Client: What is the target, and where does the binder sit?

Consultant: It is an NlpC/P60 family protein from Bacillota, possibly just one domain. The site spans helices and loops, mixing many acidic side chains with glycines and hydrophobic patches. The structures are predictions, and every effect on binding is a computed judgement of the modelled interface, not a measurement.

Client: The binder is a nanobody, numbered sequentially along its chain, as is the target.

Target: MEKMTENMIHWAESKLGSTEYAGWCLSFIEDALEISNGIEIFGGDSAKESCEMYYDAIQTGVPERGAFVFYDCLCPSENGPVGWGHCGISLGDGRVIHAWDIVRIDDYLAIEKLTALTGDHPKYLGWVALERVLSQKPIM

Starting binder: QVQLQESGGGLVQAGGSLRLSCAASGNIYRIYRMGWYRQAPGKEREFVAAIRHTGRARYADSVKGRFTISRDNAKNTVYLQMNSLKPEDTAVYYCASGRGKYWGQGTQVTVSS

Co-folded model of the target and the binder:
């Protein structure tokens, strides 16, 4: 678990400043976990859906290192604003690495001050331990 | 709701090739990730390949170098090109979206020796 967490965070930090994941926050954090560790995980199609899938284990307060951190947020789409949400990876000291306009590090509550193209702001929902993410089975 | 439709399965000789297709339809405005899984008789379903919205692909070790996943974003369709097929590749192949939230019905691939 500790090795997997550090592999993921090192991979994520290697992307700081990149625009590759702009608008694809869930893809960023899931690629970080999957690519760095050579594994597959089974989340949703958006940060919102993944939060719903992990909701039995959602916790509040300062996220632990390696946790997936979730926010409500209306995102732009061709059919108007859509609640795809937002997400990131906790660094364990209140900071979160996430893909907004670029891959960046912000305080987990300072993220609520960011403004989406819809005019909406992320609203902190909580965090899910990496162990819970790794335990998710395919929906069959 | 998202619907996934596999096609392209069948019977093929060892060493041969086969191309599977998976078309996505329904309430999809973007495909985040699509993948292929397979299940042989008496075995657990296993990961085969996945492709992300960026076009980046990931493969199970057992198929690396033989299988290629690709996507056509205009058709919301993902393909699995299977080359150098072996009898141990015999399985029902399933397409999946949302990292396993949506599944197709499966298509049988049988590789004869």
């Amino acid at each position: 678990m500790e090795k997997m967490t550090e592999n993921m965070i090192h991979w994520a930090e290697s992307k700081l400043g990149s625009t590759e994941y702009a608008g694809w926050c869930l893809s960023f954090i899931e690629d970080a976990l999957e690519i760095s560790n050579g594994i597959e995980i089974f989340g949703g199609d958006s940060a919102k859906e993944s939060c719903e899938m992990y909701y039995d284990a959602i916790q509040t307060g300062v996220p632990e290192r390696g946790a997936f951190v979730f926010y409500d947020c209306l995102c732009p789409s061709e059919n108007g604003p859509v609640g795809w949400g937002h997400c990131g990876i906790s660094l364990g000291d209140g900071r979160v690495i996430h893909a907004w306009d670029i891959v960046r590090i912000d305080d987990y509550l300072a993220i609520e001050k960011l403004t989406a193209l819809t005019g909406d702001h992320p609203k902190y929902l909580g965090w899910v331990a990496l162990e819970r993410v790794l335990s998710q089975k395919p929906i069959m | 709701q998202v619907q996934l439709q596999e096609s392209g399965g069948g019977l093929v000789q060892a060493g041969g090739s086969l191309r599977l297709s998976c078309a996505a339809s329904g309430n999809i405005y973007r495909i985040y990730r699509m993948g292929w899984y397979r299940q042989a008789p008496g075995k657990e379903r296993e990961f085969v390949a996945a492709i992300r919205h960026t076009g980046r692909a990931r493969y199970a070790d057992s198929v690396k170098g033989r299988f290629t996943i690709s996507r056509d974003n205009a058709k919301n369709t993902v393909y699995l090109q299977m080359n150098s097929l072996k009898p141990e590749d015999t399985a029902v192949y399933y397409c999946a979206s949302g990292r396993g939230k949506y599944w197709g019905q499966g298509t049988q691939v049988t590789v004869s020796s």

The first step is p.Ser97Pro, in CDR3.

Consultant: Predicted binding is essentially unchanged. Ser97 only grazes target Asp45, and the proline variant cannot be placed reliably. The starting design remains the parent sequence, on which swaps are made until something scores above it.

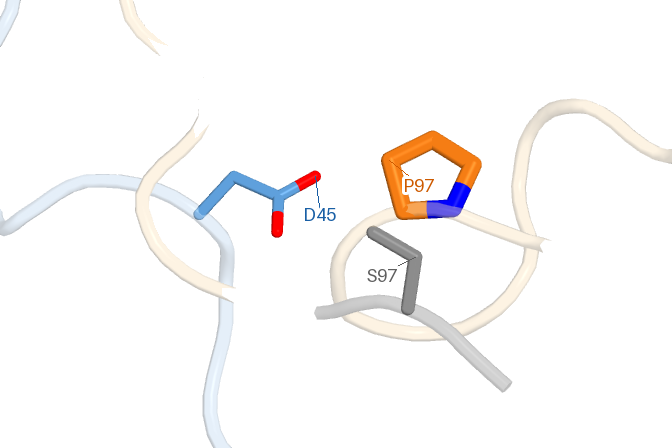
Binder p.Ser97Pro near target Asp45, with the old side chain gray, the new one orange and target residues blue. Only one of the repeated predictions is pictured each time, with dashes for its possible hydrogen bonds; the text counts only contacts that most of the models share.

Client: What about p.Arg52His in CDR2 with p.Gly98Asp in CDR3?

Consultant: The pair is predicted to impair binding. In the parent sequence, Arg52 forms salt bridges with target Asp31 and Glu34, and the Gly98 backbone hydrogen-bonds to target Asp45. Making the binder more negative may suit this acidic surface poorly, but the new pose is uncertain and neither swap is isolated.

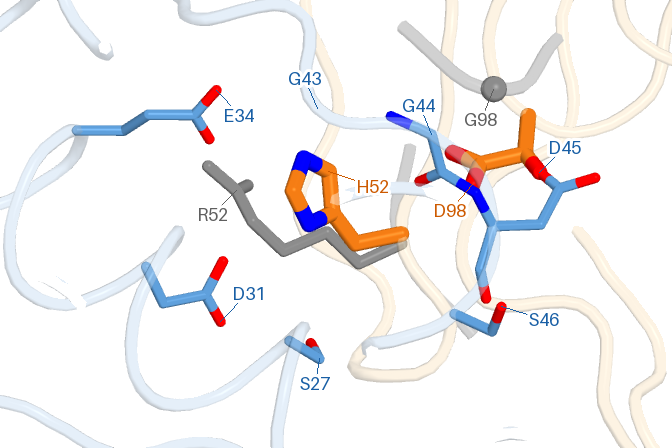
Binder p.Arg52His and p.Gly98Asp near target Asp31, Glu34 and Asp45.

Client: And p.Arg52Asn alone?

Consultant: It scores about level with the parent sequence. Asparagine cannot form arginine's salt bridges, but with no dependable pose, the contacts cannot explain this tolerance. The swap is not kept.

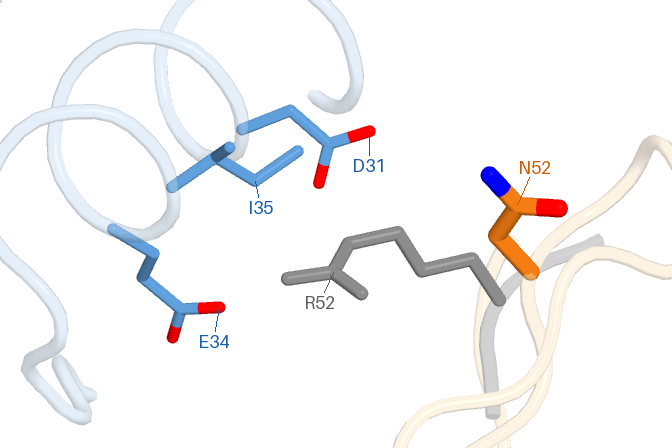
Binder p.Arg52Asn near target Asp31 and Glu34.

Client: Next is p.Arg56His, also in CDR2.

Consultant: The modelled interaction stays much the same. Arg56 has no consistent partner, while histidine rests against target Ile35. Gains and losses elsewhere may cancel out, and Arg56 stays.

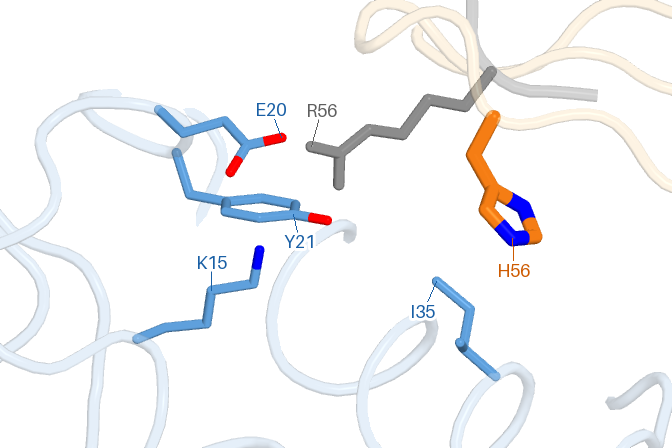
Binder p.Arg56His near target Tyr21 and Ile35.

Client: How do p.Ser97Thr and p.Gly98Arg fare together?

Consultant: Predicted binding is improved, making this the parent sequence. Thr97, like serine, only brushes target Asp45. Arg98 gives up glycine's backbone bond to Asp45 but forms a salt bridge with target Glu30, hydrogen-bonds to the target backbone at Ile41 and Gly44, and lies along Phe42 and Gly43. A long cationic side chain plausibly suits an acid beside exposed backbone, though the pose shifts and neither swap can take sole credit.

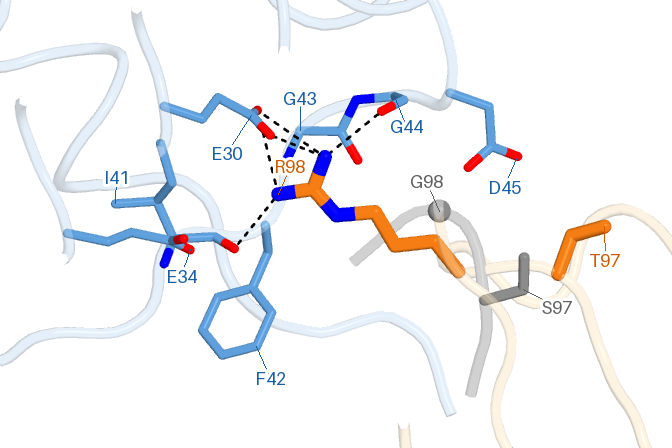
Binder p.Ser97Thr and p.Gly98Arg near target Glu30 and the Ile41 to Asp45 loop.

Client: What does neighbouring p.Arg99Thr do?

Consultant: The modelled interaction gets stronger, and Thr99 is carried forward. In the shifted pose, Arg99 touches target Gly44 and Met53 and pairs with Glu49. Threonine loses that salt bridge but hydrogen-bonds to target Asp45 and nestles against Gly44 and Ile139. A short polar side chain seems to fit better here.

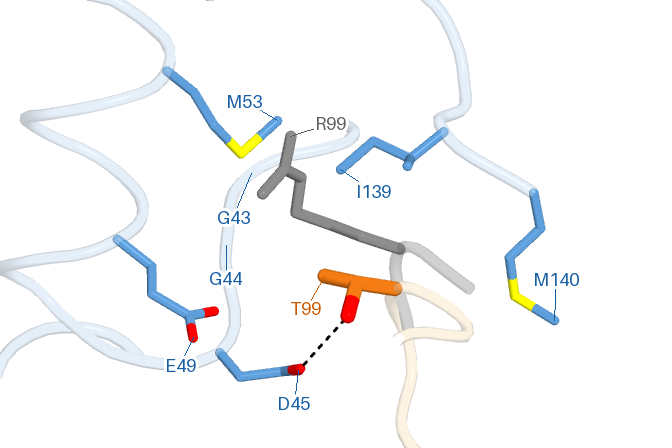
Binder p.Arg99Thr near target Gly44, Asp45, Glu49 and Ile139.

Client: Now p.Ile31Asn in CDR1, with p.Arg98Tyr?

Consultant: That gives a poorer predicted binder, so neither is kept. Binder position 31 exchanges a faint touch on target Trp24 for one on Asp45. Tyr98 still meets target Phe42 but lacks arginine's salt bridge and backbone bonds, a likely cause that this pair cannot establish.

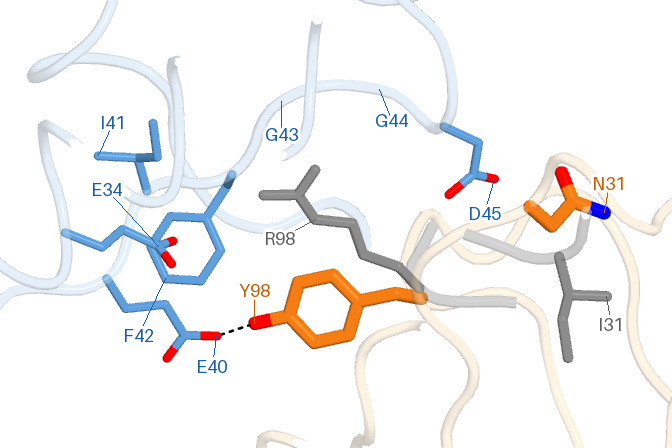
Binder p.Ile31Asn and p.Arg98Tyr near target Phe42 and Asp45.

Client: And p.Gly100Asp, in CDR3?

Consultant: It scores below the parent sequence and is dropped. Aspartate makes fuller contact with target Met140 than glycine does, but a carboxylate is probably a poor neighbour for a hydrophobic side chain on an acidic target. Binder Arg33 also loses its salt bridge with target Asp31.

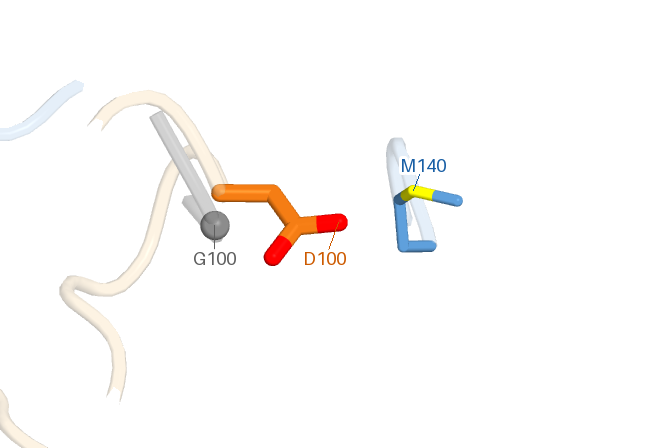
Binder p.Gly100Asp beside target Met140.

Client: How about p.Thr99Tyr?

Consultant: Predicted binding is reduced, so Thr99 stays. Tyrosine hydrogen-bonds to the target backbone at Ile41 and Gly43 and touches Phe42 and Met140, but loses threonine's bond to Asp45. Like arginine, it may be too large to take up threonine's position.

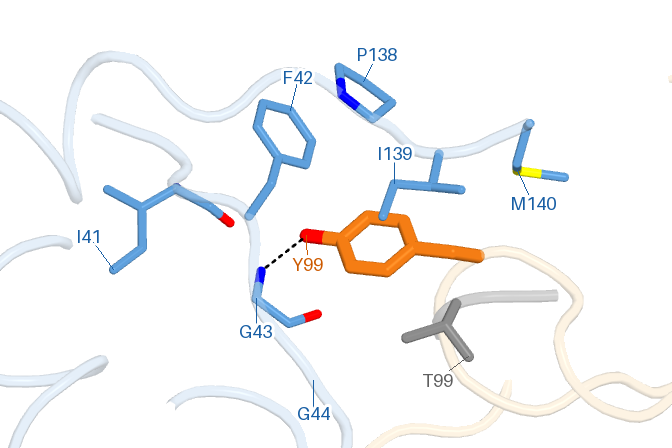
Binder p.Thr99Tyr near target Ile41, Phe42, Gly43 and Met140.

Client: What happens with p.Arg98Tyr by itself?

Consultant: The modelled interaction gets weaker. A hydrogen bond to target Glu40 replaces arginine's salt bridge to Glu30 and its hold on the loop backbone. Binder Arg33 loses salt bridges too. Tyrosine alone is therefore enough to cause a decline, and Arg98 stays.

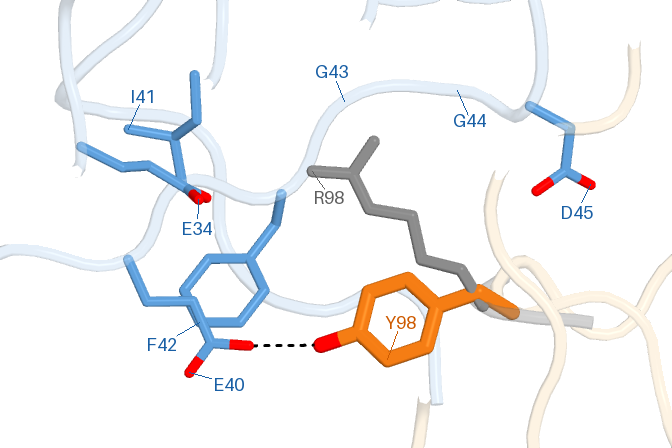
Binder p.Arg98Tyr near target Glu40, Phe42 and Gly44.

Client: And p.Asn27His in CDR1, combined with p.Arg98Tyr?

Consultant: This also scores below the parent sequence and is discarded. Asn27 hydrogen-bonds to target Asn79 and touches Val82, whereas histidine hardly reaches Asn79. Tyr98 meets target Glu40 and Phe42 without restoring the salt bridge. Since tyrosine alone is unfavourable, histidine's share is unclear.

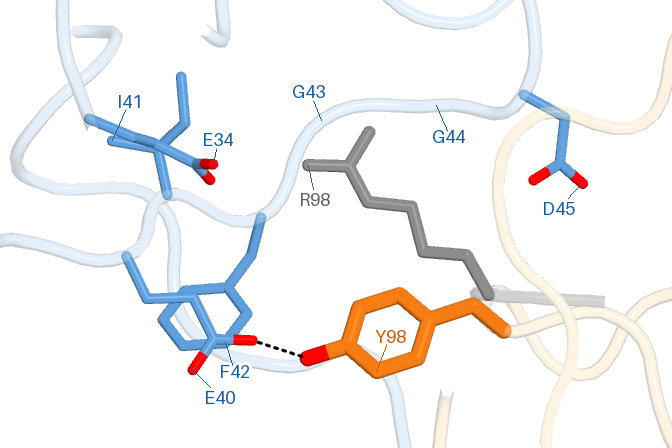
Binder p.Arg98Tyr near target Glu40 and Phe42.

Client: What about a small residue there, p.Arg98Ser?

Consultant: Predicted binding is sharply reduced, and the swap is rejected. Serine hydrogen-bonds to target Asp45 but loses arginine's contacts with Glu30 and the loop from Ile41 to Gly44. Together with tyrosine, this suggests the position needs both reach and positive charge.

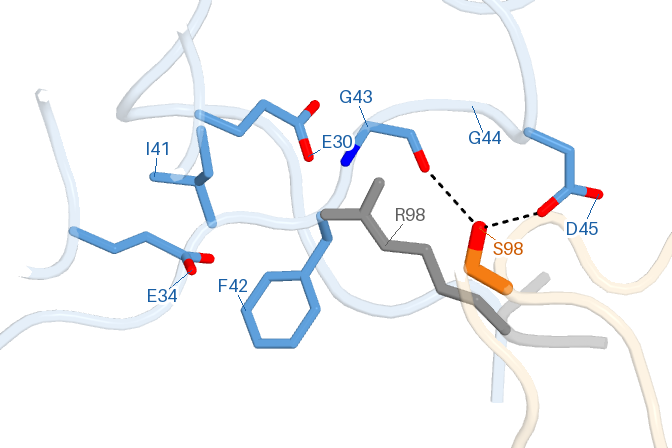
Binder p.Arg98Ser near target Glu30, Gly44 and Asp45.

Client: Then p.Gly100Tyr?

Consultant: Predicted binding hardly moves, so glycine stays. The ring covers target Ile139 and Met140, but binder framework residues Tyr37 and Trp103 lose touch with Met140, perhaps an even trade. Bulk seems better tolerated here than aspartate's charge.

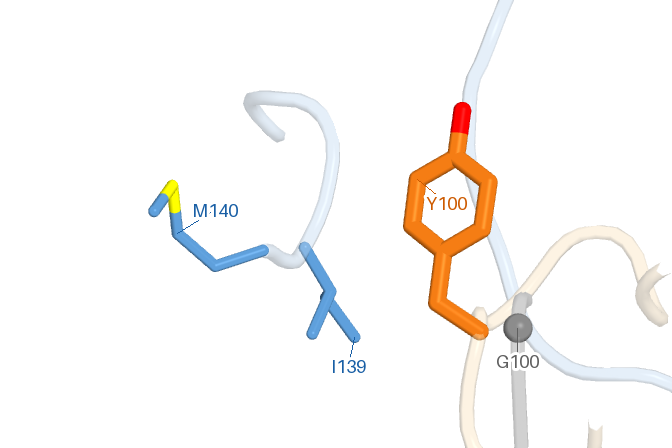
Binder p.Gly100Tyr beside target Ile139 and Met140.

Client: What does p.Tyr32Val do in CDR1?

Consultant: It is predicted to improve binding and joins the parent sequence. Valine keeps tyrosine's contacts with target Leu26, Ser27 and Asp45, while giving up Trp24 and a hydrogen bond to Glu30. Binder Tyr29, Arg30 and Ile31 gain contacts, so the smaller side chain may let CDR1 settle more closely.

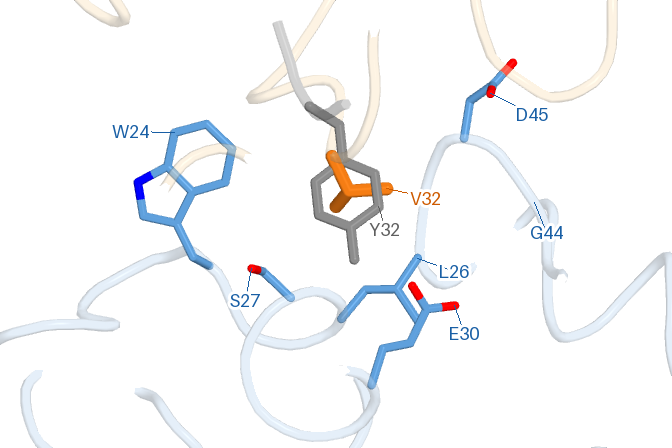
Binder p.Tyr32Val near target Trp24, Leu26, Ser27 and Asp45.

Client: And p.Arg58Tyr, in CDR2?

Consultant: It scores above the parent sequence and is carried forward. Arg58 forms a salt bridge with target Glu40. Tyrosine still lies against Glu40 and adds a hydrogen bond to Glu34, while binder Arg52 gains a salt bridge with target Glu30. A ring tipped with a hydroxyl apparently serves these glutamates better than another positive charge.

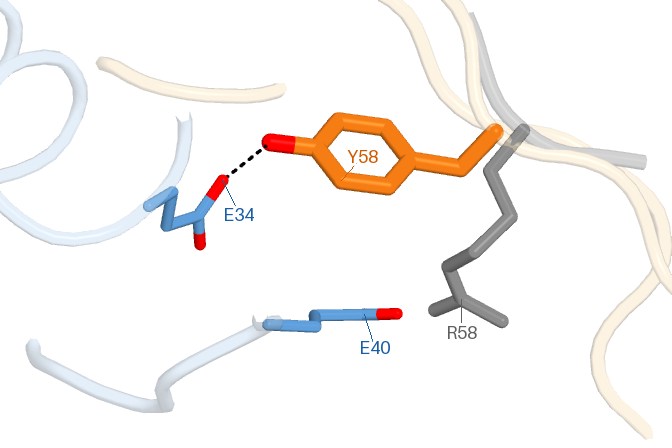
Binder p.Arg58Tyr near target Glu34 and Glu40.

Client: What about p.Tyr58Pro?

Consultant: That makes a much poorer predicted binder, so Tyr58 stays. Proline loses the bond to target Glu34 and scarcely reaches Glu40, which also loses its salt bridge with binder Arg33. Proline may additionally strain the binder's backbone.

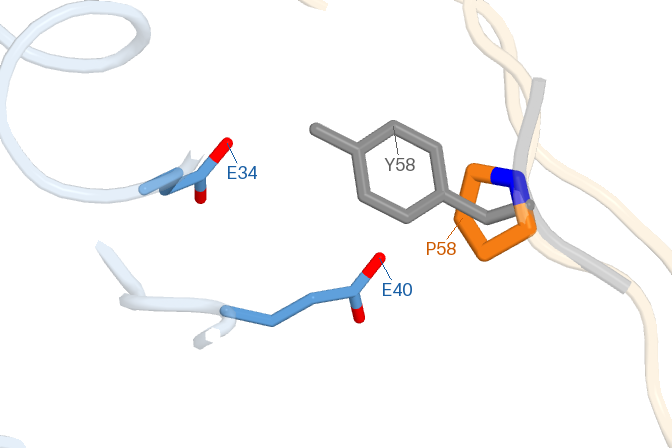
Binder p.Tyr58Pro near target Glu34 and Glu40.

Client: And p.Tyr29Trp, in CDR1?

Consultant: Predicted binding is about the same, and the swap is not kept. Tyr29 rests against target Trp84, whereas tryptophan only skims Trp24 and Trp84. The larger ring brings no evident benefit.

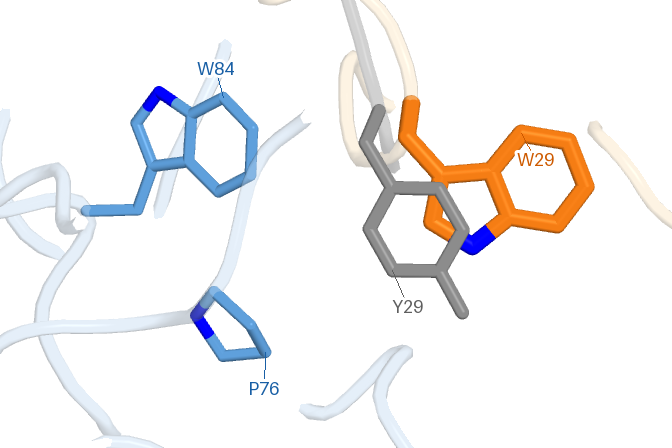
Binder p.Tyr29Trp near target Pro76 and Trp84.

Client: Which design is best overall?

Consultant: The one carrying p.Tyr32Val, p.Arg58Tyr, p.Ser97Thr, p.Gly98Arg and p.Arg99Thr. It scores far above the start, and its interface is predicted with confidence.

Final binder: QVQLQESGGGLVQAGGSLRLSCAASGNIYRIVRMGWYRQAPGKEREFVAAIRHTGRAYYADSVKGRFTISRDNAKNTVYLQMNSLKPEDTAVYYCATRTGKYWGQGTQVTVSS

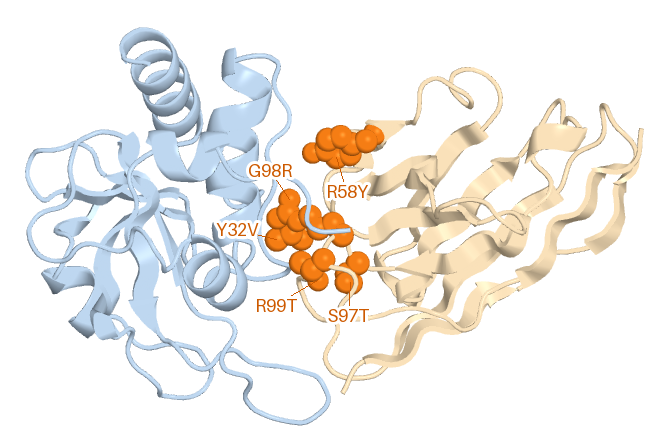
The final complex, with the target pale blue, the binder pale orange and side chains that differ from the start as orange spheres.

Client: So what does this target want from a binder?

Consultant: The predictions favor arginine at binder position 98, reaching target Glu30 and the loop backbone around Gly43 and Gly44. Beside it they favor a short polar residue at 99, with Thr99 and Thr97 both hydrogen-bonding to target Asp45 in the final model. They also favor compact valine at 32 against target Leu26, and tyrosine at 58 spanning target Glu34 and Glu40.

Around these, binder Arg33, Arg52, Arg56 and Lys101 pair with target acids, although earlier single swaps at 52 and 56 make little difference. Binder Tyr29 and Trp103 cover target Trp84 and Met140, respectively.

The predictions argue against tyrosine or serine at 98, long or bulky side chains at 99, aspartate at 100 and proline at 58, and larger rings at 29 or 100 gain nothing. Even on this acidic surface, positive charge is favored selectively: replacing arginine at 58 or 99 with a well-fitting neutral residue strengthens the modelled interaction.